# Fitting a nanobody to the helices and loops of a DUF4358 protein

A surface that mixes oily side chains with amides, carboxylates and exposed backbone sets a binder two tasks. It must cover the nonpolar groups, and it must offer hydrogen bonds to the polar groups that lose water along the way. This site on a DUF4358 domain-containing protein from Holdemania posed that problem for a nanobody. All structures here were computer models, and their effects on binding were predicted rather than measured.

Target sequence: MWRIGKIMKKWSVLIAAALMMTGCQSPAADNRSRSVAEVMNQLSQKADPEQTLVDVEADQIDAFYFFEQGEVLEQQLKMASDTRADQIAVFEVAHPDQARKVIESSLEAMQQQNANYFPEEAAKLKQACIMNKGAIFAVVVGEAADAVCSAGLE

Starting nanobody: QVQLVESGGGLVQAGGSLRLSCAASGRILFINAMGWFRQAQGKEREFVATINLSGGTKYYTNSVKGRFTISRDDATNTVYLQMNSLKPEDTAIYYCAALLLQRNGPPDSPEMYHYWGQGTQVTVSS

The two are predicted to dock like this:
């Protein structure tokens, strides 16, 4: 038990993950093994079953989500290729306590930009689902947002 | 994936007028501004005009103020540059550009713009 804890201390710099003994053991290692790509794949299956969302180039993601340099360790964004605001974003962040505020501010900017000419899309952005498990944050915008938020991140 | 398609360039006599068009398609929802840059032969690309799409604020380089007007047709997602009183010095390739949501400060640097058209030639003869 505590030897697994020592190994996990060294992993705090590199997120990668760990197992067990007889008896009931916390699934904490399973919770820490999820990558941005694994979460994106899971959410895409639930929220975009028709596969209508496309990847945004990595160098363009910071135009939508205003994390400061060094605050995002890994990120993926999928968006509609048309005028729908529908999207899925997943971030691994350095400071979980601060990340929700950045995401909320970013979604507010997207909403305000579109309130006059795309009011239905702005309403979707206002109703975005923001979830996290540890340092992994996810955003879902679209019809599936409420259902995904009720279920949470696994 | 924003595509920008310019049209309306050509040859015109000094004192004449041209109207450039730029049609945006694809993921246009988050474009904050659209504008025009130009590049004369042997020179760097320079700012001409831009329009903020949410508030309609317009910016012009000094050499075109009073002669050029930028405007937007919301129904067609098209931005226009009306160029009046054209001079030989206005001869250049004119590029449409689009700026995404996250930019603050003056919109006059090419580095701020995320998408570019292919350009349209404007030639003003004396």
């Amino acid at each position: 038990m505590w030897r697994i804890g020592k190994i996990m201390k060294k992993w705090s710099v590199l997120i990668a993950a760990a197992l067990m003994m007889t008896g009931c053991q916390s699934p904490a290692a399973d919770n820490r093994s999820r990558s941005v790509a694994e979460v994106m794949n899971q959410l895409s299956q639930k929220a975009d079953p028709e596969q209508t969302l496309v990847d945004v180039e990595a160098d363009q993601i910071d135009a939508f989500y205003f994390f400061e340099q060094g605050e995002v360790l890994e990120q993926q964004l999928k968006m509609a290729s048309d005028t729908r605001a529908d999207q899925i974003a997943v971030f691994e962040v350095a400071h979980p306590d601060q990340a929700r505020k950045v995401i909320e501010s970013s979604l507010e900017a997207m909403q305000q930009q579109n309130a006059n000419y795309f009011p239905e899309e702005a309403a979707k952005l206002k109703q975005a689902c923001i979830m996290n498990k540890g340092a992994i944050f996810a955003v879902v915008v679209g019809e599936a947002a409420d259902a995904v938020c009720s279920a949470g991140l696994e | 994936q924003v595509q920008l398609v310019e049209s309306g360039g050509g040859l015109v006599q000094a004192g004449g007028s041209l109207r450039l068009s730029c049609a945006a398609s694809g993921r246009i929802l988050f474009i904050n501004a659209m504008g025009w840059f130009r590049q004369a032969q042997g020179k760097e690309r320079e700012f001409v005009a831009t329009i903020n799409l949410s508030g309609g604020t317009k910016y012009y380089t000094n050499s075109v103020k009073g002669r050029f007007t930028i405007s937007r047709d919301d129904a067609t997602n098209t931005v226009y540059l009306q160029m009046n009183s054209l001079k030989p010095e206005d001869t250049a390739i004119y590029y449409c550009a689009a700026l995404l949501l996250q930019r603050n400060g003056p919109p006059d640097s090419p580095e701020m713009y995320h998408y570019w058209g292919q350009g349209t030639q404007v030639t003003v003869s004396s």

Numbering ran sequentially along each chain, without an antibody scheme. Each candidate was made from, and compared with, the parent sequence, meaning the best nanobody so far.

## The CDR1 and CDR3 loops at the hydrophobic patch

The first candidate combined G26->N and F30->W in CDR1. G26 had grazed target S81 and D82, while F30 had rested against target F64, M79 and M110. The result was a large predicted loss, with no reliable bound arrangement. Tryptophan may have been too bulky, or the loop may have needed glycine's flexibility.

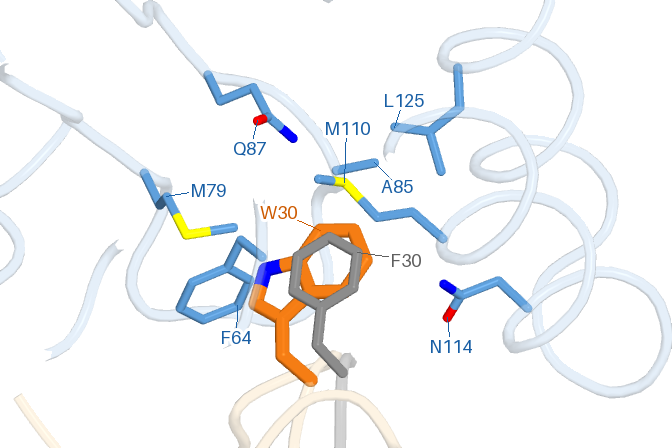
F30->W near target F64, M79 and M110, with the old side chain gray, the new one orange and target residues blue. Only one of the repeated predictions is pictured each time, with dashes for its possible hydrogen bonds; the description keeps to bonds found in a majority of the models.

Next came N32->S in CDR1 and Q102->R in CDR3, whose original residues had only brushed target Q113 and A63, respectively. This candidate scored far above the parent sequence and replaced it. S32 remained marginal, but R102 lay against target A63 and F66, hydrogen-bonded to the backbone of D62 and F67, and formed a salt bridge with E68. Its own backbone also bonded to that of target A63. Elsewhere, binder F30 reached target L125, and binder H114 met target A63. Arginine's long stem and charged, hydrogen-donating tip probably suited this acidic stretch, although neither mutation was tested alone.

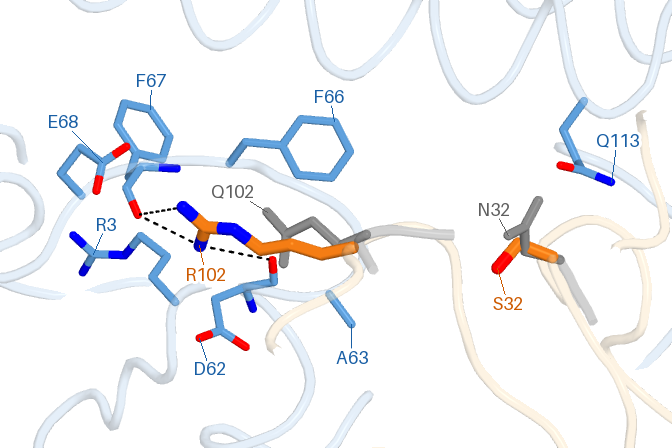
Q102->R and N32->S with target D62, A63, F66, F67, E68 and Q113.

F30->Y and S32->E changed the ring seated against target F64, M79, M110 and L125, along with the serine beside target Q113. The pair was predicted to weaken binding greatly. No dependable complex emerged, so any cost of placing a hydroxyl or a charge here remained conjecture.

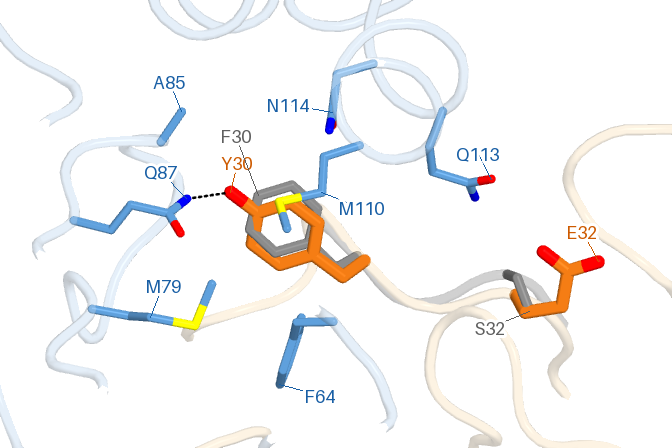
F30->Y and S32->E near target F64, M79, M110 and Q113.

F30->Y was then paired with L101->I, which altered a CDR3 leucine touching target F66, M110 and Q113. A large predicted loss followed. Y30 hydrogen-bonded to target Q87 and the A85 backbone but lost L125, while I101 lost target Q113. Binder R102 also gave up its contact with target F66 and its backbone bonds to A63 and F67. The new hydrogen bonds apparently could not pay for a disturbed fit.

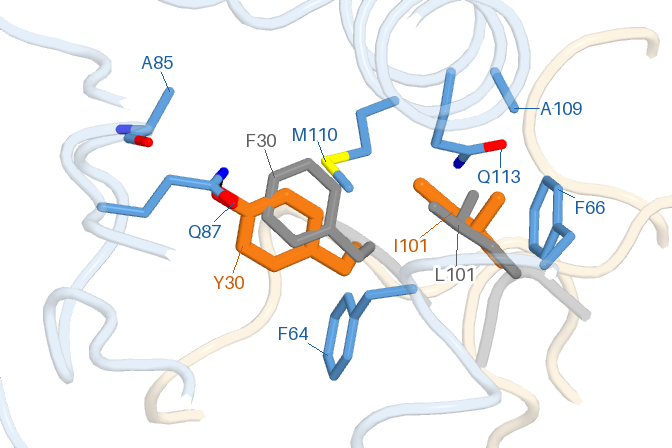
F30->Y and L101->I among target F64, F66, A85, Q87, M110 and Q113.

L101->M changed that same leucine alone, and the candidate scored below the parent sequence. Methionine kept the leucine's partners and added target A109, but the salt bridge from binder R102 disappeared, as did contacts from binder F30 to target L125 and binder H114 to target A63. The longer chain may have displaced its neighbours.

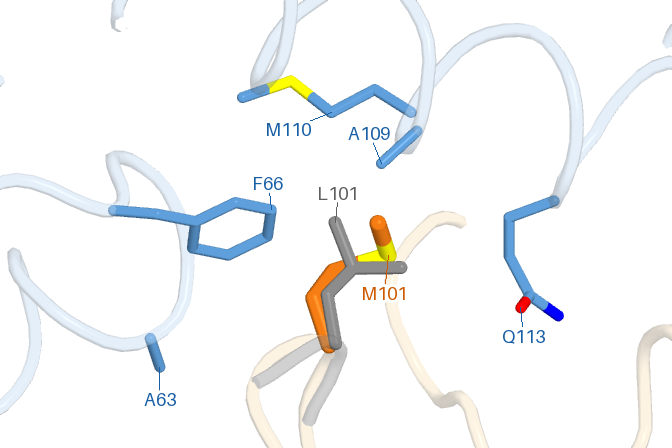
L101->M beside target F66, A109, M110 and Q113.

## CDR3 and the surrounding rim

R102->V and G105->R replaced the arginine that engaged the target between D62 and E68, and a glycine with no lasting contact. Predicted binding fell sharply, and the nanobody could not be placed with confidence. Valine lacked arginine's reach and charge, and an arginine farther along the loop was presumably no substitute.

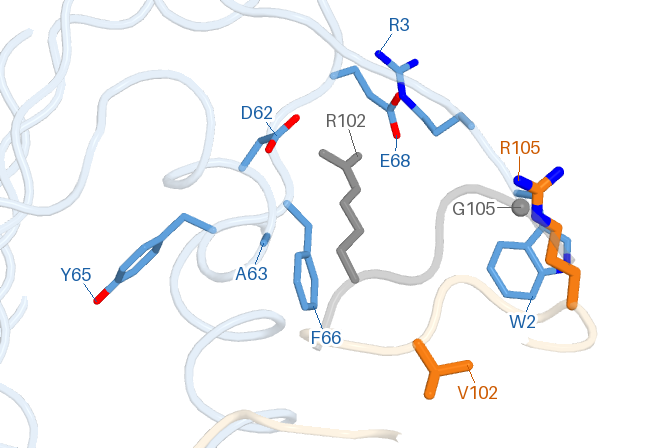
R102->V and G105->R laid onto the earlier design's pose, near target D62, A63, F66 and E68.

Another candidate carried R27->S and P106->V. In CDR1, R27 had leaned on target M79 and shared a backbone hydrogen bond with target S81, whereas P106 had no regular partner. It scored far below the parent sequence and gave no trustworthy pose. Lost packing or a reshaped CDR3 could have been responsible, since proline can constrain a loop without touching the target.

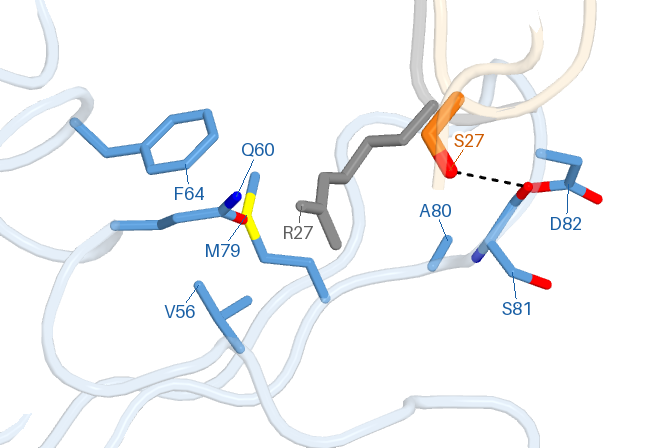
R27->S near target Q60, M79 and S81.

R103->K exchanged one positive side chain for another at a position with no persistent target contact. This brought a predicted loss. Lysine only skimmed target F66, and the contacts did not explain the decline.

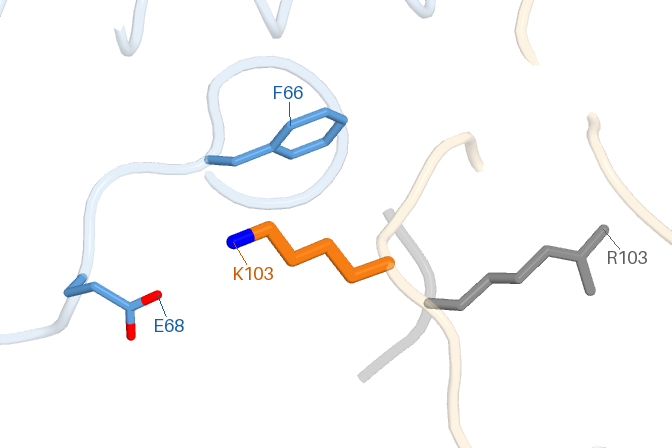
R103->K near target F66 and E68, with the old binder laid onto the new pose.

G105->S and Y115->E altered the noncontacting glycine and a CDR3 tyrosine hydrogen-bonded to target Q60. Together they were predicted to weaken binding substantially. S105 stayed unengaged and E115 kept the bond, but binder R102 lost its hold on target A63, and binder F30 lost target L125. Glutamate may have been unwelcome near an acidic surface, or serine may have restricted the loop.

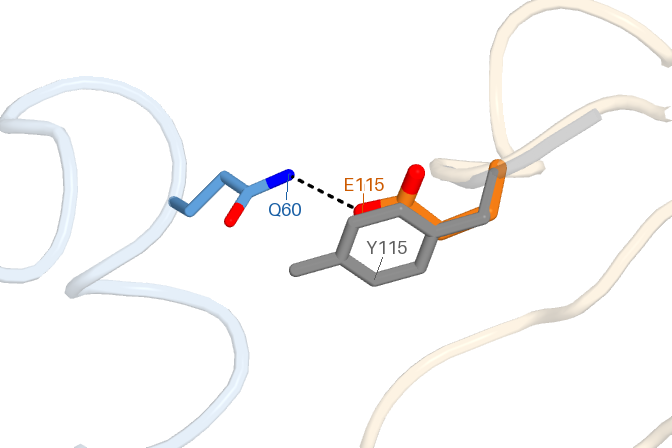
Y115->E beside target Q60.

F30->L and Y115->P removed two aromatic rings, one from the hydrophobic patch and one from beside target Q60. The predicted loss was large, and no convincing complex formed in the model. Leucine may have filled the patch poorly, while proline lacked the hydroxyl and could have distorted the backbone.

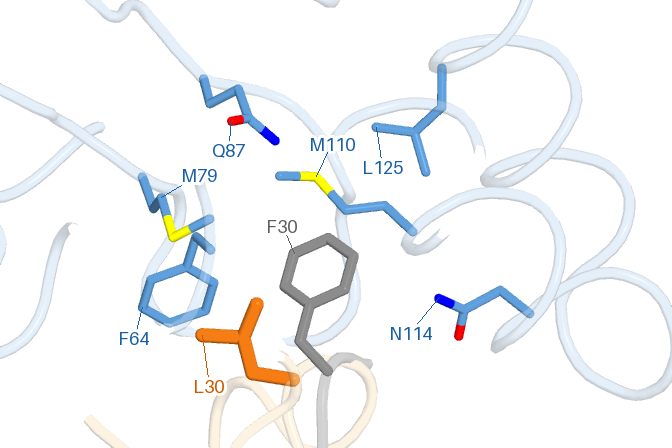
F30->L laid onto the earlier design's pose, among target F64, M79, M110 and L125.

L100->F enlarged a CDR3 side chain lying against target A63 and F64. The candidate scored below the parent sequence. Phenylalanine reached only the same partners, while binder R27 gained a bond to the backbone of target A80 and binder F30 lost target L125. The added bulk seemed to shift the interface without improving its fit.

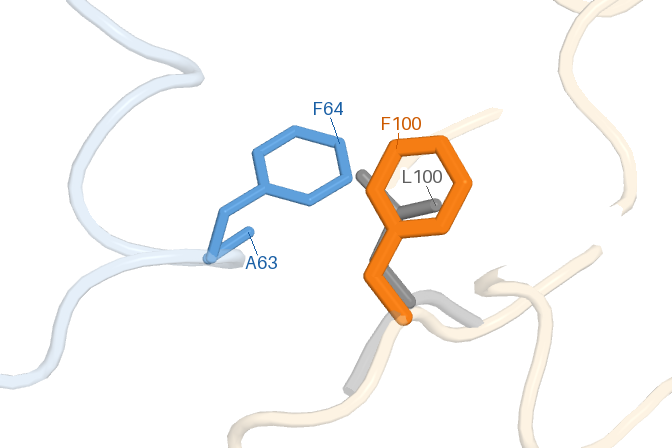
L100->F against target A63 and F64.

## CDR1 and CDR2 around target Q113 and N114

S54->Q in CDR2 was combined with N104->Q in CDR3. S54 had lightly touched target Q113, and N104 had no stable partner. Predicted binding was essentially unchanged, and neither mutation was kept. Q54 settled against target Q112 and Q113, while Q104 stayed free. The extra contact may have been offset by the cost of ordering a flexible polar chain.

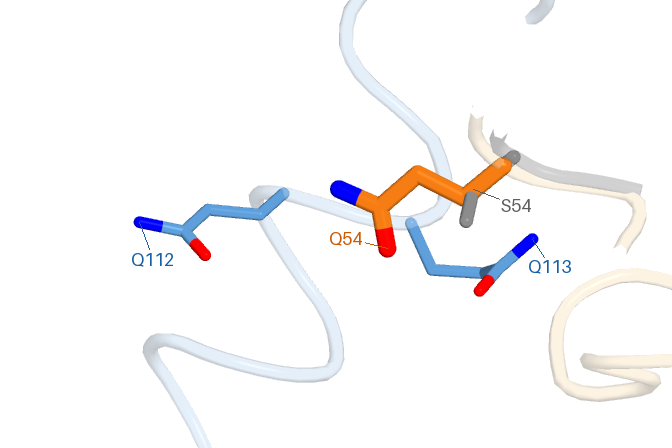
S54->Q beside target Q112 and Q113.

L29->N replaced a CDR1 leucine nestled among target T83, A85, N114, F118 and E121, with its backbone hydrogen-bonded to N114. This candidate scored about level with the parent sequence, which was retained. Asparagine still touched target T83, N114 and F118, and bonded to N114 and the T83 backbone. Binder I28 gained target F118 and binder R27 bonded to the target A80 backbone, although binder F30 lost target L125. The new interactions plausibly balanced the lost packing.

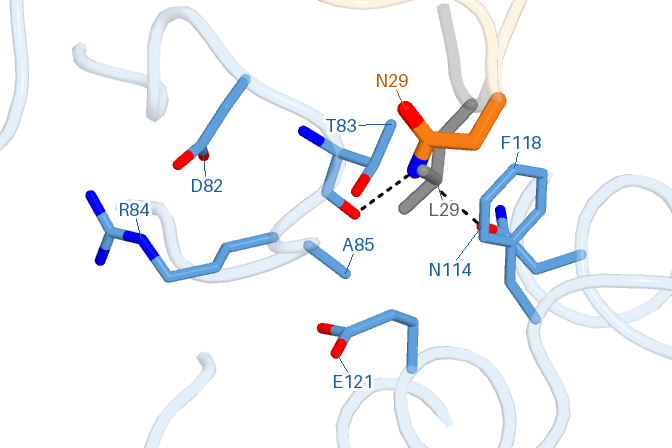
L29->N among target T83, A85, N114, F118 and E121.

L29->H put a polar ring in the same niche, and the outcome was a large predicted loss. Histidine contacted target T83, R84, N114 and F118 and bonded to the R84 backbone, but the hydrogen bond to N114 vanished. Binder R102 also lost its salt bridge and its bond to target F67. The rigid ring may have shifted the nanobody enough to disturb CDR3.

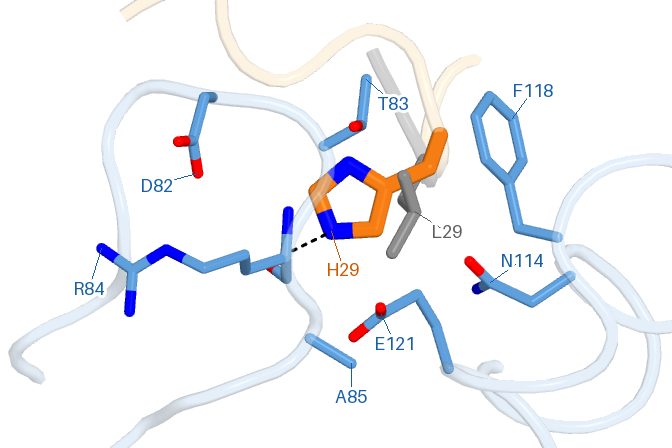
L29->H among target T83, R84, N114 and F118.

L29->M offered that niche a flexible nonpolar chain. It was predicted to weaken binding. Methionine kept the leucine's packing partners and added target R84, and binder R72 bonded to target Y117, yet the hydrogen bond to target N114 was again absent. That bond may have mattered, since leucine and asparagine both made one. The contact between binder F30 and target L125 could not explain the ranking, because every replacement at position 29 lost it.

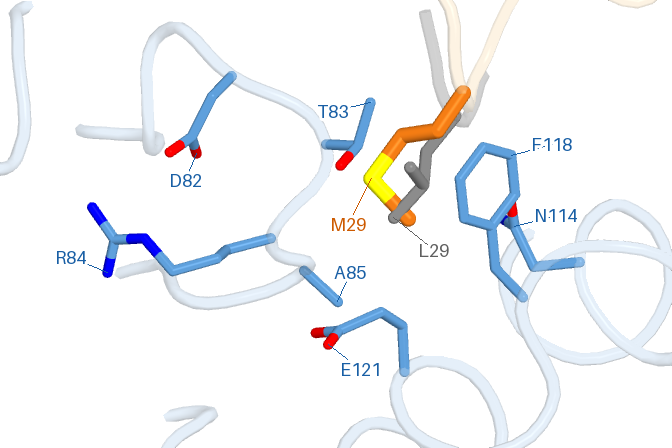
L29->M among target T83, R84, A85, N114, F118 and E121.

S54->V changed only the serine at the fringe of target Q113. It yielded a predicted gain and became part of the parent sequence. Valine made fuller contact with target Q113. Compact and nonpolar, it probably covered that side chain at less cost in flexibility and hydration than glutamine had paid.

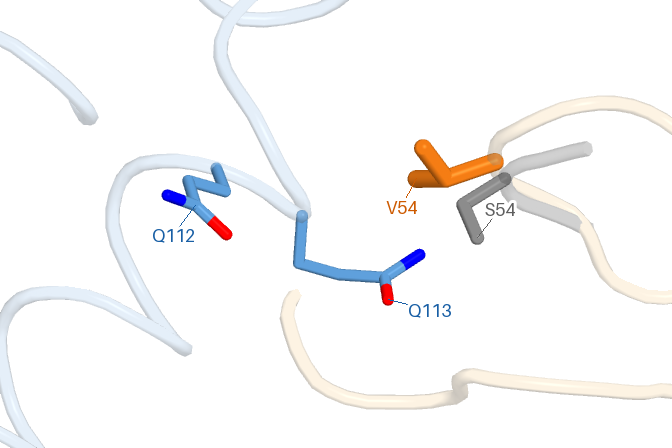
S54->V beside target Q112 and Q113.

S32->I and L53->Y enlarged two more residues that had only glancing contact with target Q113. The pair scored far below the new parent sequence. I32 pressed against target Q113, whereas Y53 remained peripheral. Crowding between the nanobody's loops was possible, but the contacts gave no clear explanation.

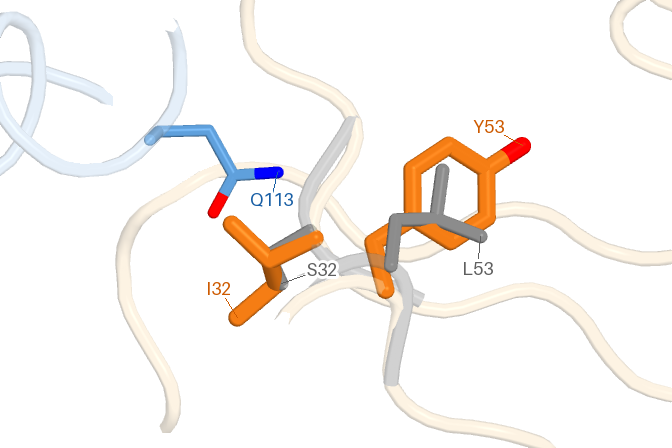
S32->I and L53->Y around target Q113.

L53->H and R103->Q replaced the CDR2 leucine bordering target Q113 and the unengaged CDR3 arginine. They were predicted to strengthen binding, and both were carried forward. H53 rested on target Q113, Q103 still had no steady partner, and target Q60 gained a hydrogen bond from binder R27 and contact with binder L100. Histidine's flat polar ring may have suited the glutamine, but its contribution could not be separated from that of removing the arginine.

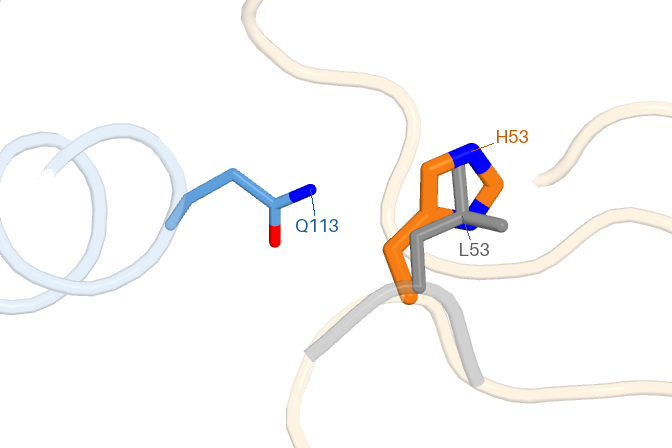
L53->H beside target Q113.

## The whole interface

The best design carried N32->S, L53->H, S54->V, Q102->R and R103->Q. It scored far above the starting nanobody, with a confidently predicted interface.

Final nanobody: QVQLVESGGGLVQAGGSLRLSCAASGRILFISAMGWFRQAQGKEREFVATINHVGGTKYYTNSVKGRFTISRDDATNTVYLQMNSLKPEDTAIYYCAALLLRQNGPPDSPEMYHYWGQGTQVTVSS

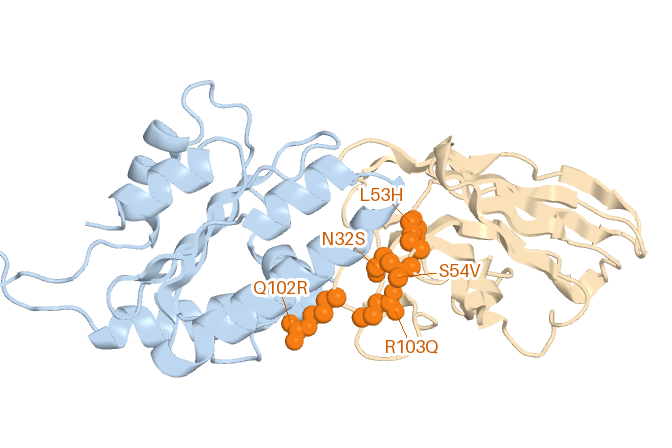
The final complex, with the target pale blue, the binder pale orange and side chains that differ from the start shown as orange spheres.

The predictions favored a nonpolar centre of binder F30, L100 and L101, covering target A63, F64, F66, M79 and M110. Beside it they favored arginine at binder position 102, able to reach both exposed target backbone and E68. Binder position 29 accepted leucine or asparagine, each hydrogen-bonded to target N114. Around target Q113, the preferred binder combination was a small S32, a compact nonpolar V54 and the ring of H53, though only valine's benefit was isolated. Hydrogen bonds completed the rim, joining binder R27 and Y115 to target Q60, the binder I31 backbone to target Q113, and binder framework D74 to target Y117.

As single mutations, the predictions disfavored histidine or methionine at binder position 29, phenylalanine at 100, methionine at 101 and lysine at 103. They also disfavored every pair that replaced binder R27, F30, R102 or Y115, or enlarged S32. Overall, they favored adding close packing at the edge while preserving the central fit and its polar anchors.